Designing a nanobody against Enhancer of rudimentary homolog

The target, Enhancer of rudimentary homolog: MAQRHTIILIQPTTNRATRTFMDYESVPAAMDGICGQFEKRLKEANPNLRNITYDVSDLYKYIEALTDLSALVFDPAILAYAPFDRSWIKQQAFQRLKRLAKN

The starting nanobody: ELQLVESGGGLVQAGGSLTVSCAASGRTISNDVVGWSRQAPGKERELVAGILLRDRIIYADTVKGRFTISRDNAKNTLYLQMNSLKPEDTAMYYCAAQEVDEWVDLKYYWGQGTQVTVSG

Modelled complex:
Amino acid sequence: MAQRHTIILIQPTTNRATRTFMDYESVPAAMDGICGQFEKRLKEANPNLRNITYDVSDLYKYIEALTDLSALVFDPAILAYAPFDRSWIKQQAFQRLKRLAKN
Amino acid sequence: ELQLVESGGGLVQAGGSLTVSCAASGRTISNDVVGWSRQAPGKERELVAGILLRDRIIYADTVKGRFTISRDNAKNTLYLQMNSLKPEDTAMYYCAAQEVDEWVDLKYYWGQGTQVTVSG
């Protein structure tokens, strides 16, 4: 089974009403989604800039500022979702950005 | 505590059909990740079919088009309809459920299995 259905559990602020879920077809797609949320925030803060650049430390600061962030990744070998914390997410996002920079 | 009991296994001729059932007790499984795995003698356990989060349904490539997974929430029961059975489908079939809570530990549950034997 090649499908790694991935759910991102996120609460951006201490207000529990901001808690939400996003689902993705794969771990790389989920990392693109998280990076996209961060990039959207950067564009909102810098509306007059045509091109926004950042390094991984900026992404990490964004991730650490979230009240809650975790992932559920489907593992067909156990027929169940496995949970992963924000430290794992940071690692996956870094690997994703690294691969995109080389391609 | 959730308990899962499979039933409906038996001996069937190749080309035949069989439905196996998984009755859940102790709590509802309507919001669980549920599915079927199987293990043939001398082989590793493999996924057969599942109903995942967001109602995503998956099947192993070896059973696509022949097997159908379904859940009856009123009866708290998971089903696997198996059609066009082959000797290679001979295995112990296990029901599984995963209780999922956004912010707490995930719990896994398995039944004891029901034997399906397909004779050629």

The site lies mostly on the target's strands, with a hydrophobic surface (Ile7, Leu9, Phe21, Leu72), a polar patch (His5, Asp23, Glu25) and a largely nonpolar stretch from Phe74 to Pro83. The binder's CDR2 loop sets Leu52 and Leu53 against target Tyr81, while its Arg54 and Arg56 form salt bridges with target Asp23 and Glu25. From CDR3, Gln98 hydrogen-bonds to the backbone of target Tyr81, and Trp103 rests on target Leu9.

Residues are numbered sequentially along each chain, not by an antibody scheme. All structures and binding effects here are computed, and it would take experiments to confirm them. Each round edits the current lead, initially the starting nanobody, and is compared with it.

Round 1. R54H/V100D is predicted to be strongly deleterious. Histidine is shorter than arginine and mostly uncharged, so it is unlikely to preserve the salt bridge to target Asp23. Binder Val100 only grazes target Leu72, and aspartate would bring a charge near that nonpolar side chain. The model cannot place this variant reliably, so both explanations are conjecture.

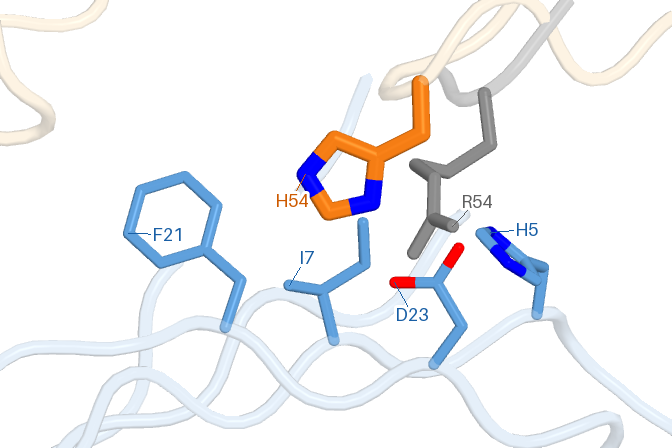
R54H beside target His5, Ile7, Phe21 and Asp23, with the old side chain gray, the new one orange and target residues blue. Each close-up shows one of several predicted models, with close polar atoms joined by dashes; only those that persist from model to model count as bonds in the text.

Round 2. R54F/R56K/W103V is predicted to be neutral and is not kept. Binder Phe54 trades the salt bridge for packing against target Ile7 and Asp23, while Lys56 retains arginine's contacts with target His5 and Glu25. Val103 loses tryptophan's contacts with target Leu9, Arg19 and Asp68, and binder Leu52 gains target His5. Gains and losses may cancel.

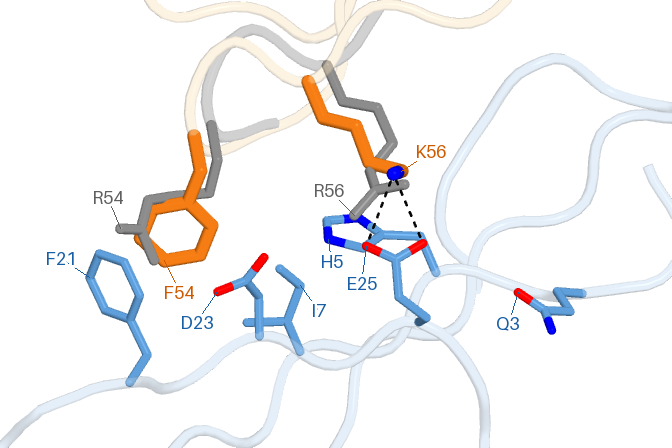
R54F/R56K with target His5, Ile7, Phe21, Asp23 and Glu25.

Round 3. G35W/A96Y/W103M makes the nanobody far less likely to bind, by the model. Binder Gly35 and Ala96 both sit near target Leu79, where two large rings may not fit, and methionine removes the broad ring lying on target Leu9. With no dependable pose, the three effects cannot be separated.

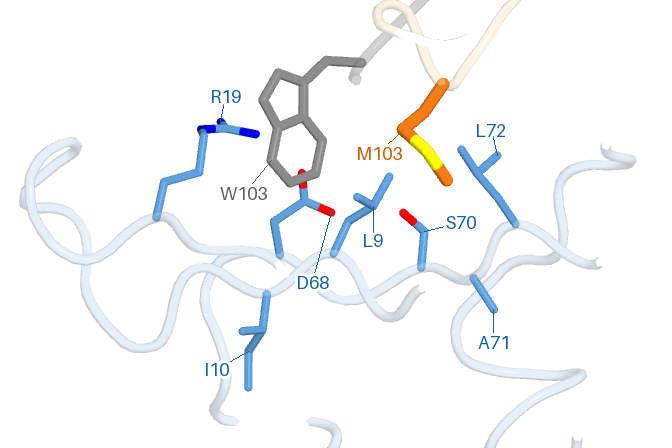
W103M, laid onto the earlier design's pose, near target Leu9, Arg19, Asp68 and Leu72.

Round 4. R54F/E99D/V104H is predicted to be beneficial and becomes the current lead. In place of the salt bridge, binder Phe54 lies against target Ile7, Phe21 and Asp23. Binder Trp103 gains target Ile7, Ser70 and Ala71 while leaving Arg19, and binder Tyr108 loses target Ile78. CDR3 positions 99 and 104 make no lasting contact before or after. An aromatic ring beside the hydrophobic surface is a plausible source of the gain, though the other edits could help by reshaping CDR3.

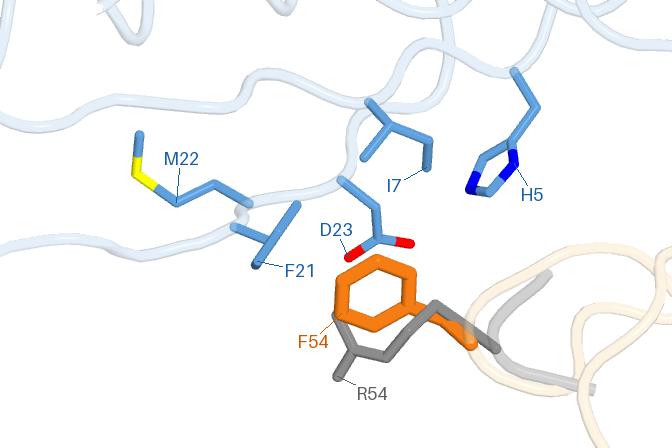
R54F among target Ile7, Phe21, Met22 and Asp23.

Round 5. With G35S/L53I/R56N, the predicted effect is strongly deleterious. In the current lead, Leu53 touches target Ile7 and Tyr81 and makes a backbone hydrogen bond to the latter. Isoleucine branches closer to the backbone and may disturb that fit. Asparagine cannot replace the salt bridge to target Glu25, and serine adds bulk near target Leu79. No reliable pose emerges to check these ideas.

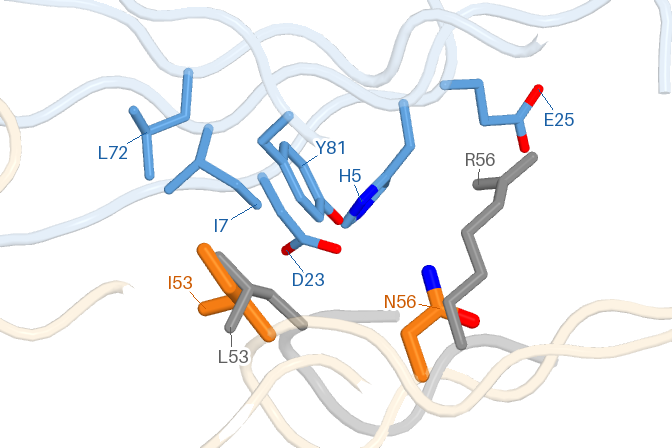
L53I/R56N near target His5, Ile7, Glu25 and Tyr81.

Round 6. L53E/R56Y leaves the design far less likely to bind, by the model. Binder Glu53 keeps leucine's contacts, including the backbone hydrogen bond, but presumably pays to bury a charge against target Ile7 and Tyr81. Binder Tyr56 touches target His5 and Glu25 without forming a salt bridge. The same neighbours can thus hide very different chemistry.

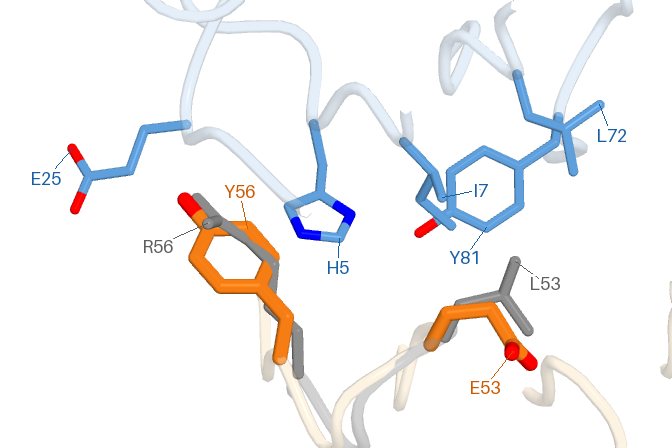
L53E/R56Y beside target His5, Ile7, Glu25 and Tyr81.

Round 7. V33T/L53G is predicted to be deleterious. In CDR1, Thr33 meets target Tyr81 as valine does. Binder Gly53 retains the backbone hydrogen bond but has no side chain to cover target Ile7 and Tyr81. That loss probably outweighs the new contacts of binder Phe54 with target Met22 and binder Tyr108 with target Leu79.

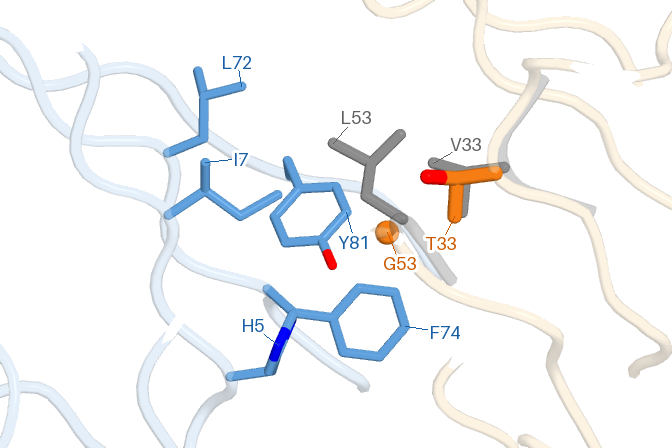
V33T/L53G with target Ile7, Phe74 and Tyr81.

Round 8. After G50N/L53F, the model finds binding less likely. Binder Phe53 reaches target Ile7, Leu9, Phe21 and Leu72 but gives up Tyr81 and its hydrogen bond. Binder position 50 goes from skimming target Leu79 to skimming Phe74 and Tyr81. The whole pose shifts, taking binder Leu52 off target Phe74 and binder Phe54 off target Ile7. The added hydrophobic contact seems not to repay this disruption.

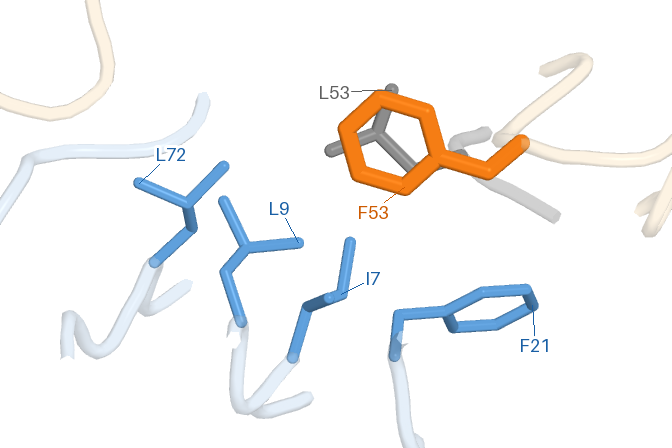
L53F, with the old binder laid onto the new pose, near target Ile7, Leu9, Phe21 and Leu72.

Round 9. L52I/F54R is predicted to be deleterious. Binder Leu52 rests on target Phe74 and Tyr81, whereas Ile52 only brushes target His5 and Tyr81. Restored Arg54 hydrogen-bonds to target Thr20 and touches Phe21, but neither covers Ile7 nor recovers its salt bridge to Asp23. Binder Trp103 also loses target Phe21, so reduced hydrophobic packing is a likely cause.

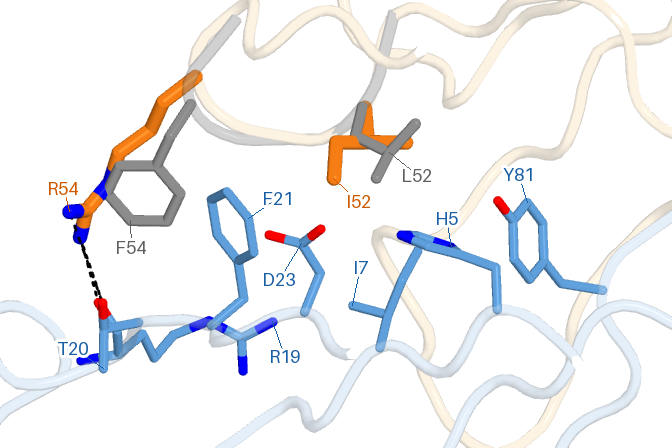
L52I/F54R, with the old binder laid onto the new pose, near target Thr20, Phe21, Asp23 and Tyr81.

Round 10. G35Y/R56K makes binding far less likely, by the model. The variant has no trustworthy pose. Since lysine preserves the salt bridge to target Glu25 in round 2, suspicion falls on binder Tyr35, which puts a large ring where glycine just reaches target Leu79.

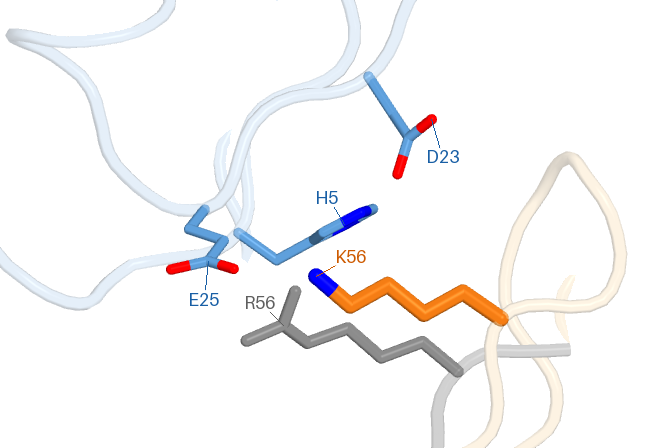
R56K beside target His5, Asp23 and Glu25.

Round 11. The prediction for D32M/W103V/L106P is neutral, so the round 4 design remains the current lead. Binder Val103 keeps target Leu9, Phe21 and Leu72 but loses Ile7, Ser70 and Ala71. Pro106 meets target Pro83 as leucine does, and CDR1 position 32 stays out of steady contact. Binder Val100 now touches target Leu72 and binder His104 hydrogen-bonds to target Asp68, which may make up for the missing tryptophan.

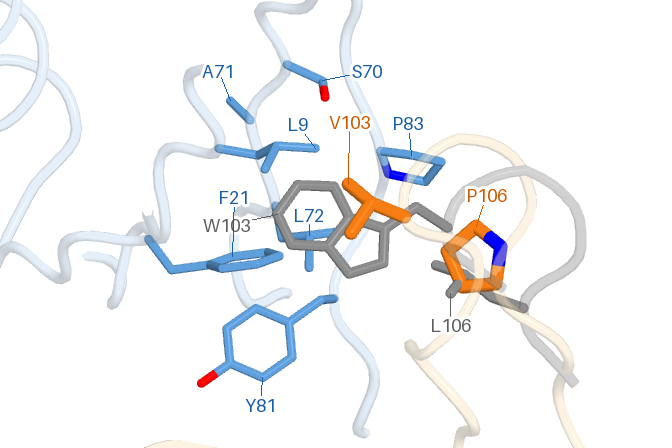
W103V/L106P with target Leu9, Phe21, Leu72 and Pro83.

Round 12. R56K/V100T makes the design more likely to bind, by the model, and both edits are carried forward. Binder Lys56, like arginine, lies against target His5 and pairs with Glu25. Thr100 settles on target Leu72, where the preceding lead's valine has no steady contact. Threonine is about the size of valine, so a small loop adjustment may be responsible, but neither edit is tested alone.

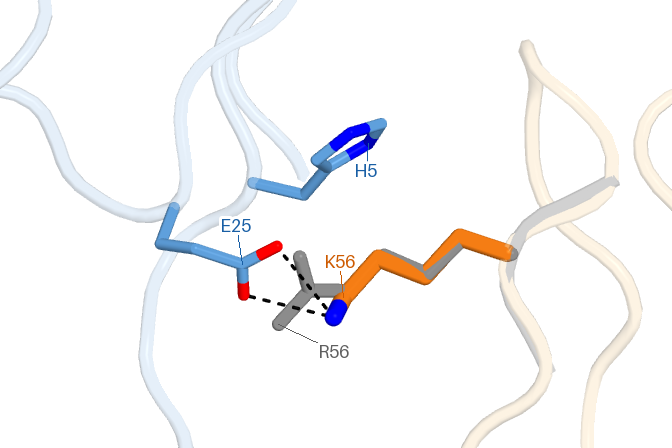
R56K with target His5 and Glu25.

Round 13. L106Y/Y108V is predicted to be deleterious. Binder Tyr106 keeps target Leu72 and Pro83 but loses Ala82, and the short Val108 scarcely reaches target Ala80, on which tyrosine rests. Binder Thr100 also loses target Leu72, and binder Trp103 loses target Ile7 and Ser70. CDR3 appears less well seated, despite a new contact between framework Trp110 and target Leu79.

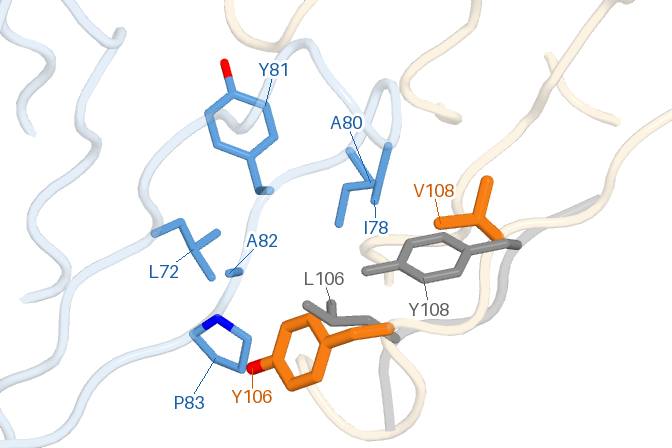
L106Y/Y108V near target Leu72, Ile78, Ala80, Ala82 and Pro83.

Round 14. E102D/Y108H is predicted to be beneficial, and this variant becomes the current lead. Binder His108 keeps tyrosine's contact with target Ala80 and adds both packing on target Ile78 and a hydrogen bond to its backbone. Binder Trp110 gains target Leu79. Position 102 has no steady contact with either side chain, so the compact polar ring at 108 is the likelier contributor, though it is not isolated.

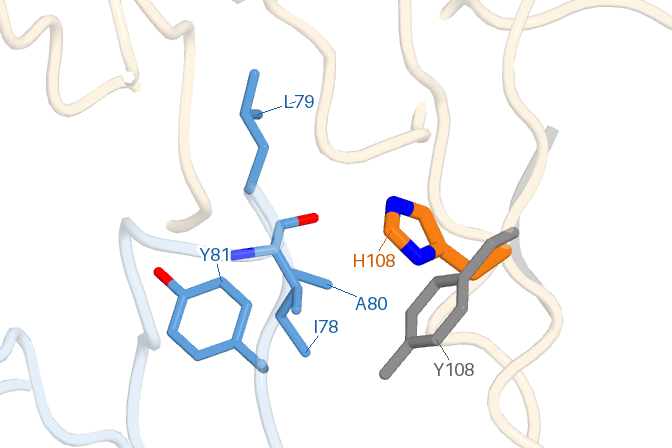
Y108H beside target Ile78, Leu79, Ala80 and Tyr81.

Round 15. With F54N/I58Y/W103M, the model finds binding far less likely. Binder Asn54 gains a hydrogen bond to target Asp23 but loses Ile7 and Met22. Tyr58 gives up isoleucine's contact with target Phe74, and Met103 keeps only target Leu9 and Leu72. Binder Leu106 and His108 lose packing too. The new hydrogen bond apparently cannot offset so much lost nonpolar contact.

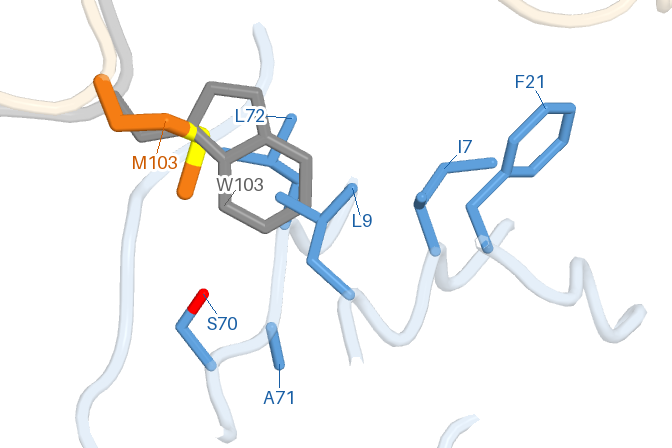
W103M among target Ile7, Leu9, Phe21 and Leu72.

Round 16. L53I/T100S/L106K is predicted to be strongly deleterious. Binder Ile53 still touches target Ile7 and Tyr81 but lacks the backbone hydrogen bond. Ser100 leaves target Leu72, and charged Lys106 abandons target Leu72, Ala82 and Pro83. Binder Phe54 and Trp103 also shed contacts, suggesting that both loops loosen.

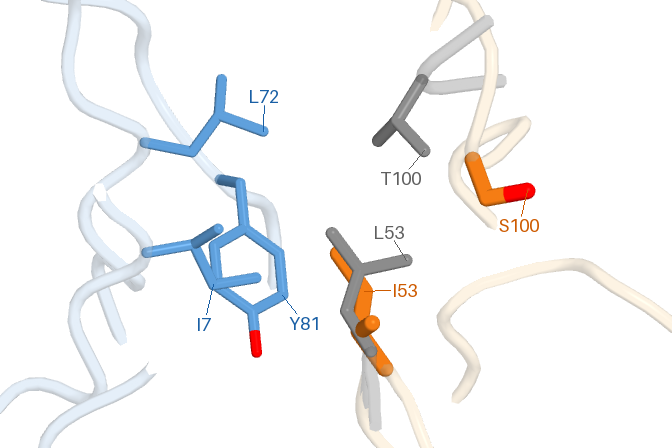
L53I/T100S near target Ile7, Leu72 and Tyr81.

The best design is that of round 14, carrying R54F/R56K/E99D/V100T/E102D/V104H/Y108H. By the model, it is far more likely to bind than the starting nanobody, and its interface is predicted with confidence.

Its sequence: ELQLVESGGGLVQAGGSLTVSCAASGRTISNDVVGWSRQAPGKERELVAGILLFDKIIYADTVKGRFTISRDNAKNTLYLQMNSLKPEDTAMYYCAAQDTDDWHDLKHYWGQGTQVTVSG

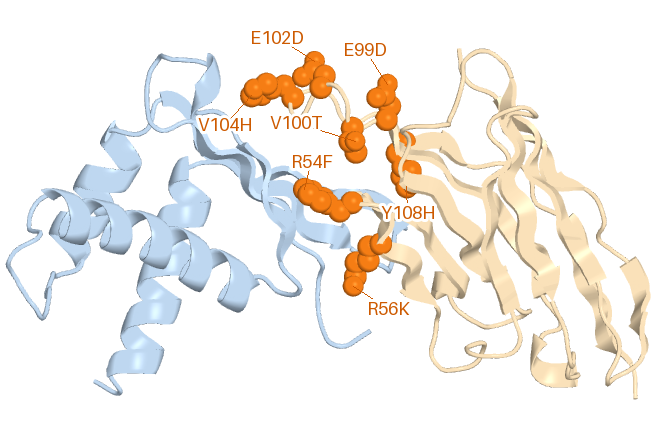
The final complex, with the target pale blue, the binder pale orange and side chains that differ from the start as orange spheres.

The predictions favor a binder that covers the target's hydrophobic strands and secures them with a few polar bonds. In CDR2, that means leucines at 52 and 53 against target Tyr81, with the backbone hydrogen bond from 53 intact. It also means phenylalanine at 54 over target Ile7 and Phe21, a positive charge at 56 for target Glu25, and isoleucine at 58 on target Phe74.

In CDR3, they favor threonine at 100 on target Leu72, a nonpolar residue at 106 against target Pro83, and histidine at 108 for the backbone of target Ile78. Tryptophan gives the broadest coverage at 103, although valine is tolerated in some combinations. Binder Gln98 bonds to the backbone of target Tyr81 but is never varied, and the retained edits at 99, 102 and 104 have no direct contacts to recommend them.

The predictions argue against replacing binder Gly35, putting a charged, tiny, aromatic or beta-branched residue at 53, removing the charge at 56, or giving up broad nonpolar packing for a lone hydrogen bond. Because every round combines edits, each of these preferences is an inference.